# Substitutions in a nanobody against an NfeD-like C-terminal domain

A lone tyrosine sits on a strand of the target, an NfeD-like C-terminal domain-containing protein, beside a patch of aliphatic side chains. It offers a binder both a ring to lie against and a hydroxyl for hydrogen bonding.

Target sequence: MAADVIGKYARVTAAITPGHLGEVVIEVRFGTERFLARAADGESTIPKHAQVLVVNSLGGRTVEVVPVK

Starting nanobody: QVQLVESGGGVVQPGRSLRLSCAASGFTFNVVMIGWYRQAPGKQRELVARILGIIGLINYADSVKGRFTISRDNSKNTMYLQMNSLKPEDTAVYYCAALVEYGDNTARLHWGQGTQVTVSS

Predicted complex (target, then binder):
């Protein structure tokens, strides 16, 4: 289903900056998978190693994320 | 227990308006996102409009910008989607959704049952 990753936590493996996709890893059914990622607000920089929550899937193994405190 | 109930769908002619409502109950923790998704026959479910958490940042799908408006009335625990200038391409089942964070490393996406919107001559 298109929303399988929404609501999953992920770890940033390449920093996310405004206008530039970063990378996250998400634990999925059979291990971990890498996804391209952008900040959901379009303005935040999210550094490598940060934990994020997936709030949308854009297709093409690309997700939108928000930082977790 | 989180419950989301949509209402307000129907059959309308192109160019007309509808207002969808989503009544929410059972929230005990942080709401990360609330929003509307839609699914047309043979298509994947897609985001239409959302409100991100406490900051209230609103995003719309490009296909609905300028025509649809999401809002919420916290006193009624109700979210709305005003849909103006409806097109046949807007025909879909519309779902209310909430992403709720319950604790450390626990979050769940909750869905309503859906309300049908049909735009046709």
């Amino acid at each position: 289903m298109a929303a399988d990753v929404i609501g999953k936590y992920a770890r940033v493996t390449a920093a996310i900056t405004p206008g530039h996709l970063g990378e996250v890893v998400i634990e999925v059914r059979f291990g971990t998978e890498r996804f391209l990622a952008r900040a959901a607000d379009g303005e935040s920089t999210i550094p490598k190693h940060a934990q994020v929550l997936v709030v949308n899937s854009l297709g093409g193994r690309t997700v939108e994320v928000v930082p977790v405190k | 227990q989180v419950q989301l109930v949509e209402s307000g769908g129907g059959v309308v002619q192109p160019g007309r308006s509808l207002r969808l409502s989503c009544a929410a109950s059972g929230f005990t923790f942080n709401v990360v996102m609330i929003g509307w998704y839609r699914q047309a026959p043979g298509k994947q479910r897609e985001l239409v409009a959302r409100i991100l958490g406490i900051i209230g940042l609103i995003n719309y799908a490009d296909s609905v910008k300028g025509r649809f408006t999401i809002s919420r009335d916290n006193s009624k625990n109700t979210m709305y989607l005003q849909m103006n200038s409806l097109k046949p391409e807007d025909t879909a089942v519309y779902y209310c959704a909430a992403l709720v964070e319950y604790g450390d490393n626990t979050a769940r996406l909750h869905w309503g049952q859906g309300t049908q919107v049909t735009v046709s001559s």

Residues are numbered sequentially along each chain, without an antibody scheme, and belong to the nanobody unless marked as the target's. All structures and binding outcomes were computed predictions, and none was measured.

In the starting model, CDR3 surrounded the tyrosine, target Y9, with a hydrogen bond from E101 and packing from N105 and A107. V32, M33, L99 and L109 covered the patch of target I6, L53 and V55. In CDR2, R50 formed a salt bridge with target E64, while L52 and L57 met target A40 and D41. Each trial was compared with the parent, the best design up to that point.

## Trial 1: L99->Y + N105->G

L99->Y + N105->G in CDR3 ranked lower than the parent. L99 had rested on target G7, L53 and V55, and N105 on target Y9. The variant could not be placed reliably, so crowding by tyrosine and loosening by glycine were only possibilities.

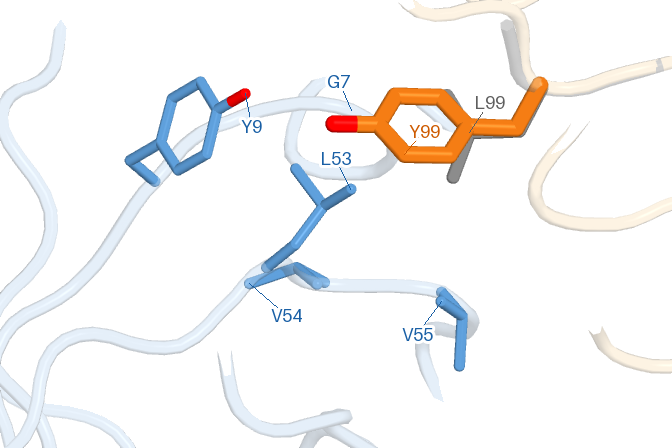
L99->Y laid onto the parent's pose near target G7, L53 and V55, with the old side chain gray, the new one orange and target residues blue. These views use one predicted model apiece and draw its polar contacts as dashes; some don't hold up in repeat predictions, and the text doesn't count them.

## Trial 2: R50->Y + L52->N + L109->W

R50->Y + L52->N + L109->W was computed to be highly unfavorable. It removed the charge facing target E64, put a polar group by target A40 and added bulk by target I6. No dependable pose emerged to separate these effects.

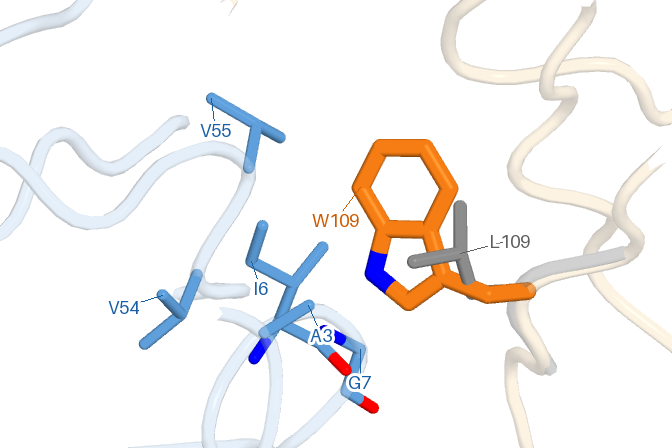
L109->W laid onto the parent's pose near target I6 and G7.

## Trial 3: V32->L + V100->I + T106->S

The conservative set V32->L + V100->I + T106->S ranked about level and was not kept. Position 32 still met target L53, 100 lacked a lasting contact, and 106 grazed target Y9. New packing of I54 and I55 on target V66 may have offset contacts lost by L52 and A107.

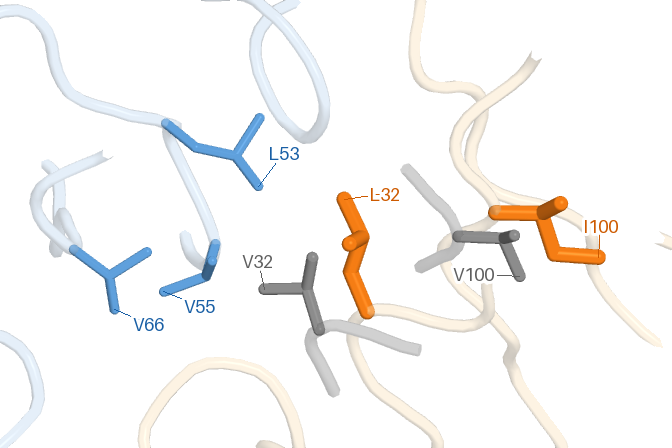
V32->L + V100->I with target L53, V55 and V66.

## Trial 4: F29->S + E101->K

With F29->S + E101->K, the nanobody was expected to be a stronger binder, and it became the parent. Position 101 exchanged its hydrogen bond to target Y9 for packing against the target's terminal K69. The pose shifted, and framework Y37 bonded to the backbone of target V55. Position 29 stayed out of steady contact, making lysine the likelier contributor, although it was not tested alone.

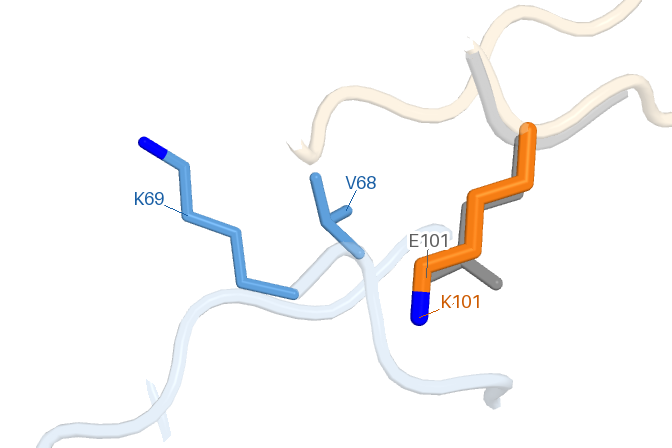
E101->K near target V68 and K69, with the old binder laid onto the new pose.

## Trial 5: L57->Y + N105->R + T106->E

L57->Y + N105->R + T106->E was far inferior by the score. Y57 added a hydrogen bond to the backbone of target D41, but positions 105 and 106 left target K69 and V68 as the binder moved. Losing that hold may have outweighed the new bond.

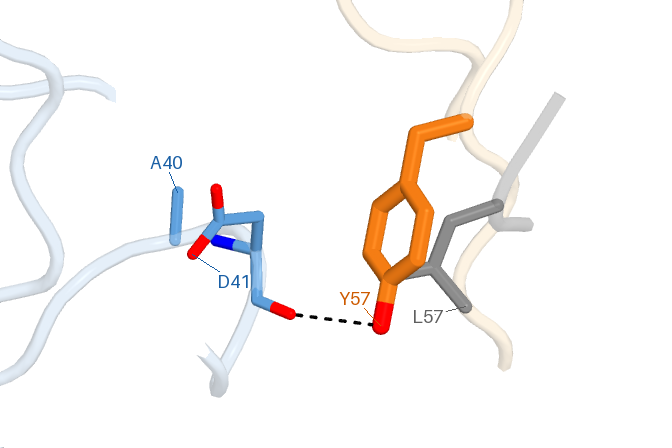
L57->Y beside target A40 and D41.

## Trial 6: T106->D

T106->D ranked higher and was carried forward. Both side chains merely brushed target V68, so the contacts did not explain the gain. Attraction between aspartate and nearby target K69 was one possibility.

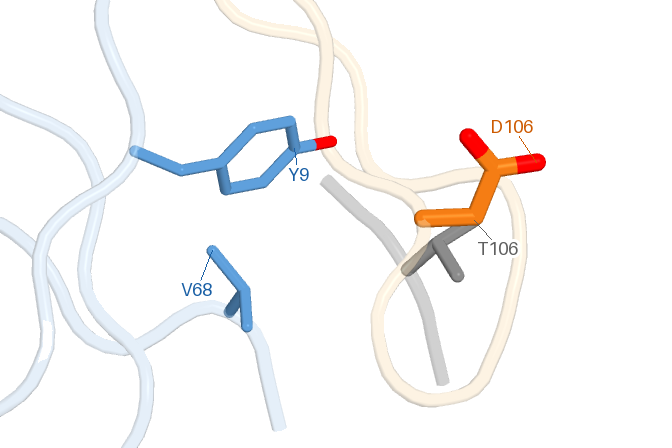
T106->D with target Y9 and V68.

## Trial 7: V32->L + K101->P + R108->L

A much weaker binder was expected from V32->L + K101->P + R108->L. K101 had packed against target K69 and bonded to its backbone, whereas proline, which has no hydrogen-bond donor, did neither. In the altered pose, L32 skimmed target L53 and position 108 left it.

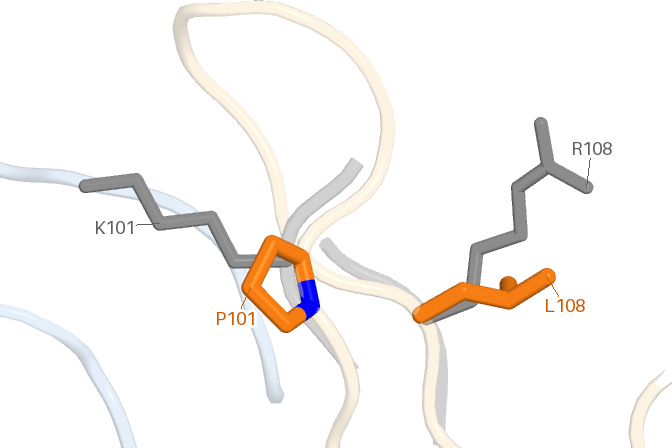
K101->P + R108->L, with the old binder laid onto the new pose and no target residue near enough to draw.

## Trial 8: K101->P + L109->I

K101->P + L109->I ranked far lower. Position 101 again released target K69, while 109 moved from target L53 to I6 and Y37 lost its bond to target V55. Proline's constrained backbone may have distorted CDR3.

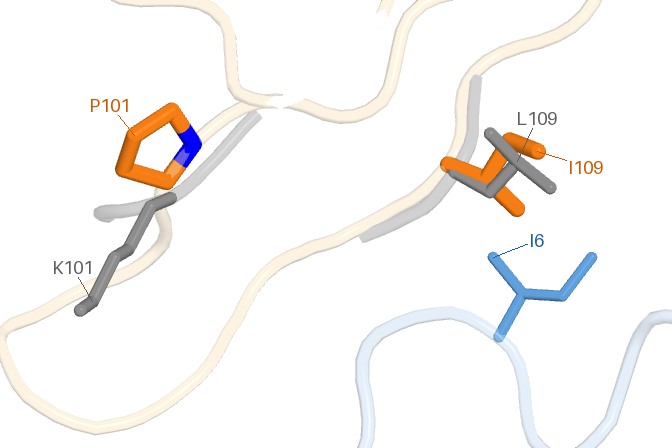
K101->P + L109->I with target I6, the old binder laid onto the new pose.

## Trial 9: G56->N + K101->L + R108->P

G56->N + K101->L + R108->P was computed to be strongly unfavorable. Leucine lacked the amine of K101, which had engaged target K69, and proline replaced an arginine that grazed target L53. The modelled pose was too uncertain to reveal new contacts.

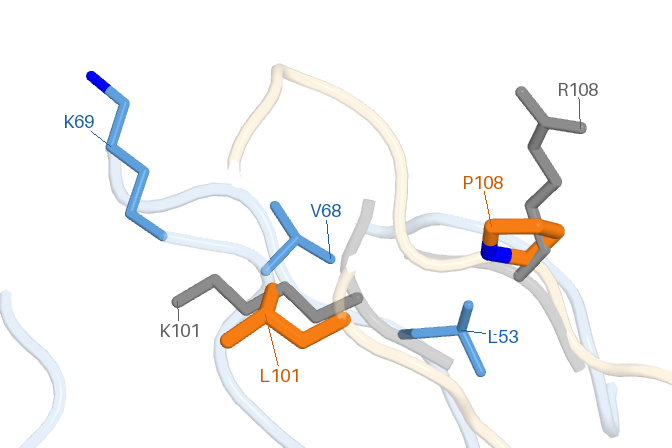
K101->L + R108->P laid onto the parent's pose near target L53, V68 and K69.

## Trial 10: L57->G + G103->V + A107->W

By the score, L57->G + G103->V + A107->W was much inferior. Tryptophan kept the backbone bond from 107 to target Y9 and spread over target V66, P67 and V68. However, G57 gave up target D41, V103 made no stable contact, and K101 and N105 lost interactions with target K69. The wider packing apparently could not compensate.

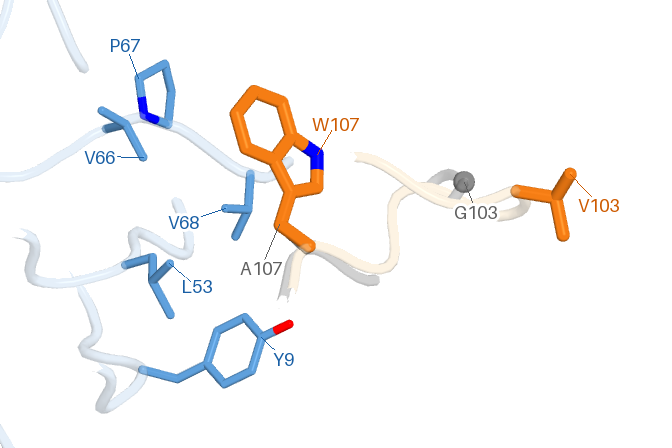
G103->V + A107->W with target Y9, V66, P67 and V68.

## Trial 11: G56->N + K101->L + L109->I

G56->N + K101->L + L109->I left the ranking essentially unchanged, and the parent stayed. N56 did not engage, and L101 let go of target K69. The binder resettled with I109 on target I6 and Y37 bonded to target N56, suggesting an alternative pose that could do without the lysine.

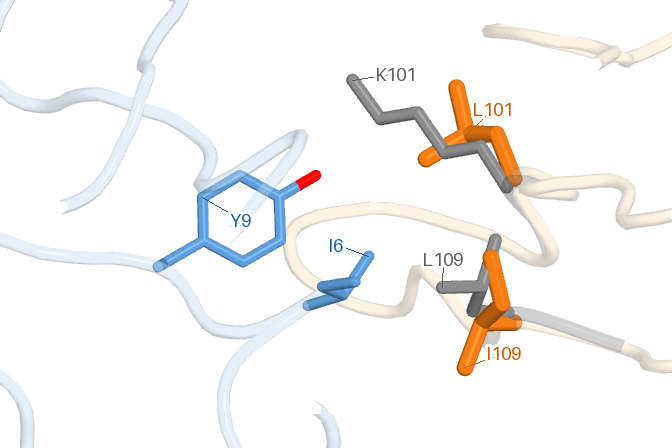
K101->L + L109->I with target I6 and Y9, the old binder laid onto the new pose.

## Trial 12: L109->I

Alone, L109->I was computed to be unfavorable. The side chain moved from target L53 to G7, and K101 lost its hydrogen bond to target K69. Isoleucine branches closer to the backbone than leucine, which may have fitted poorly while the overall pose stayed put.

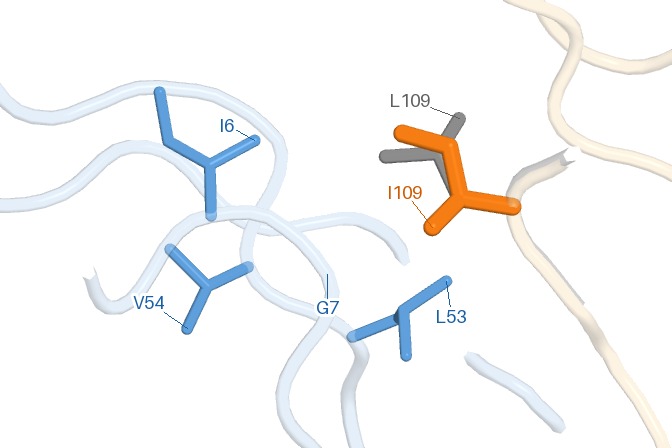
L109->I among target I6, G7, L53 and V54.

## Trial 13: V32->L

V32->L in CDR1 was expected to give a weaker binder. Valine had made no persistent contact in this parent, and leucine only grazed target Y9 and L53. The longer side chain seemed to displace the binder, costing Y37 its bond to target V55 and L52 its packing on target A40 and D41.

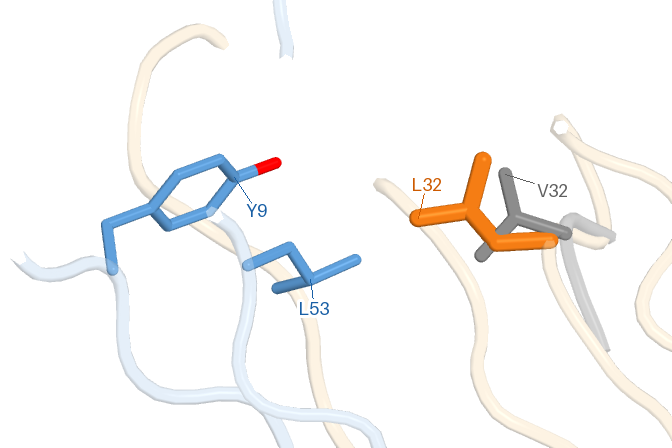
V32->L near target Y9 and L53, with the old binder laid onto the new pose.

## Trial 14: K101->L + D106->S

K101->L + D106->S ranked far below the parent. The pose changed as positions 101 and 105 left target K69 and 106 left target V68. Since L101 had been tolerated in trial 11, losing the aspartate or lacking that trial's other substitutions probably mattered.

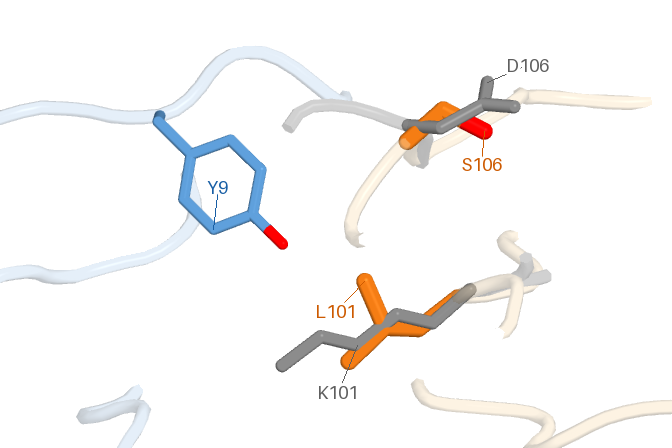
K101->L + D106->S near target Y9, with the old binder laid onto the new pose.

## Trial 15: R50->Y + N59->T + N105->R

R50->Y + N59->T + N105->R was computed to be very unfavorable. Y50 lay against target A40 and V55 but lost arginine's salt bridge to target E64 and bond to the backbone of target A40, a plausible cost. R105 traded target K69 for hydrogen bonds to target Y9 and Q51, while position 59 remained peripheral.

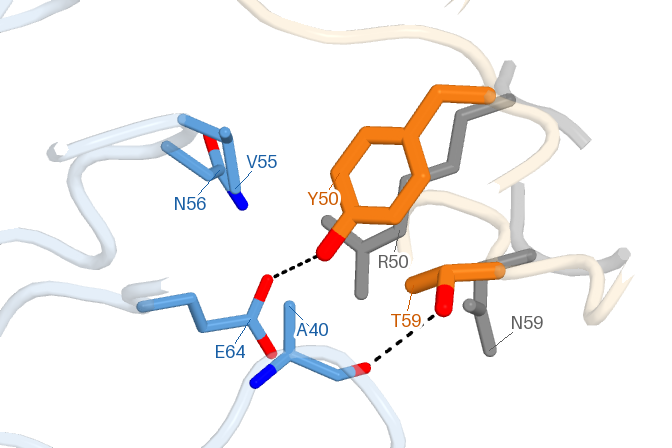
R50->Y + N59->T with target A40, V55, N56 and E64.

## Trial 16: G53->D + A107->T + L109->I

G53->D + A107->T + L109->I was superior by the score and became the parent. A107 had bonded to target Y9 through its backbone. Threonine, with both a hydroxyl and a methyl group, hydrogen-bonded to that tyrosine and packed against it and target L53. D53 found no steady partner.

As in trial 11, the pose shifted to put I109 on target I6 and Y37 on target N56. Isoleucine had been unfavorable alone, so its effect appeared to depend on the accompanying substitutions.

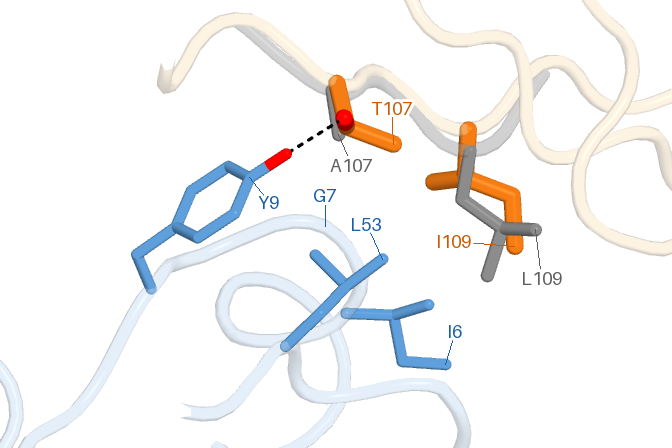
A107->T + L109->I with target I6, Y9 and L53, the old binder laid onto the new pose.

## Trial 17: K101->E + T107->A + I109->L

K101->E + T107->A + I109->L, which restored the starting residues at these positions, ranked far lower. E101 regained its hydrogen bond to target Y9, while 107 lost its own but kept its packing, and L109 stayed on target I6. Y37, R50 and I55 also lost contacts, suggesting that CDR3 influenced how the whole binder sat.

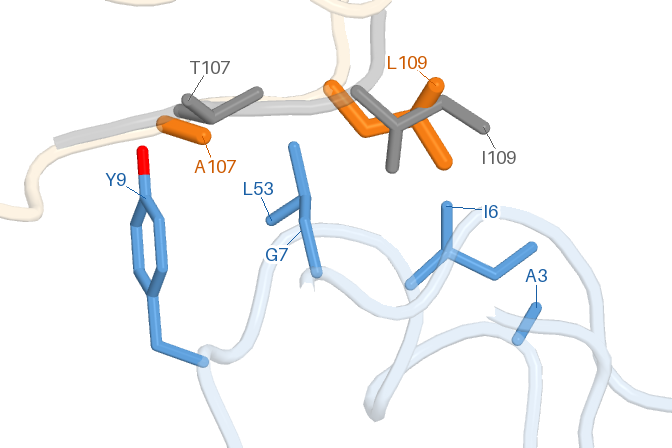
T107->A + I109->L with target I6, Y9 and L53.

## The final design and what the target wants

The best design came from trial 16 and carried F29->S + G53->D + E101->K + T106->D + A107->T + L109->I. It ranked far above the start, with a confidently predicted interface.

Final nanobody: QVQLVESGGGVVQPGRSLRLSCAASGFTSNVVMIGWYRQAPGKQRELVARILDIIGLINYADSVKGRFTISRDNSKNTMYLQMNSLKPEDTAVYYCAALVKYGDNDTRIHWGQGTQVTVSS

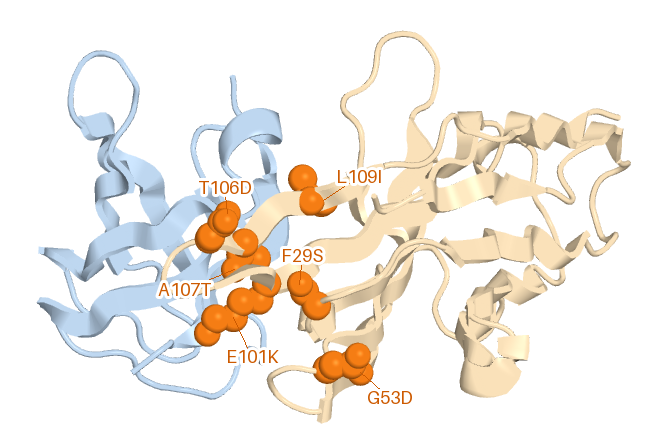
The final complex, with the target pale blue, the binder pale orange and side chains that differ from the start as orange spheres.

The predictions favored aliphatic side chains over the target's hydrophobic surface: L99 and I109 on target I6, L52 and L99 on target V55, and I54 and I55 on target V66. L57 extended the packing to target D41.

Around that core, they favored matched polar groups. Arginine at 50 paired with target E64 and the backbone of target A40, while framework Y37 bonded to target N56, with L47 packing alongside. The small polar residues N105 and T107 lay against target Y9 and bonded to target Q51 and Y9, respectively. Aspartate at 106 helped despite minimal contact.

The predictions disfavored combinations that put proline in CDR3, stripped away the side chain at 57, or placed aromatics at 50, 57, 99, 107 or 109, although none of these was tested singly. Even conservative substitutions at 32 and 109 had to be judged together with their neighbors and the resulting pose.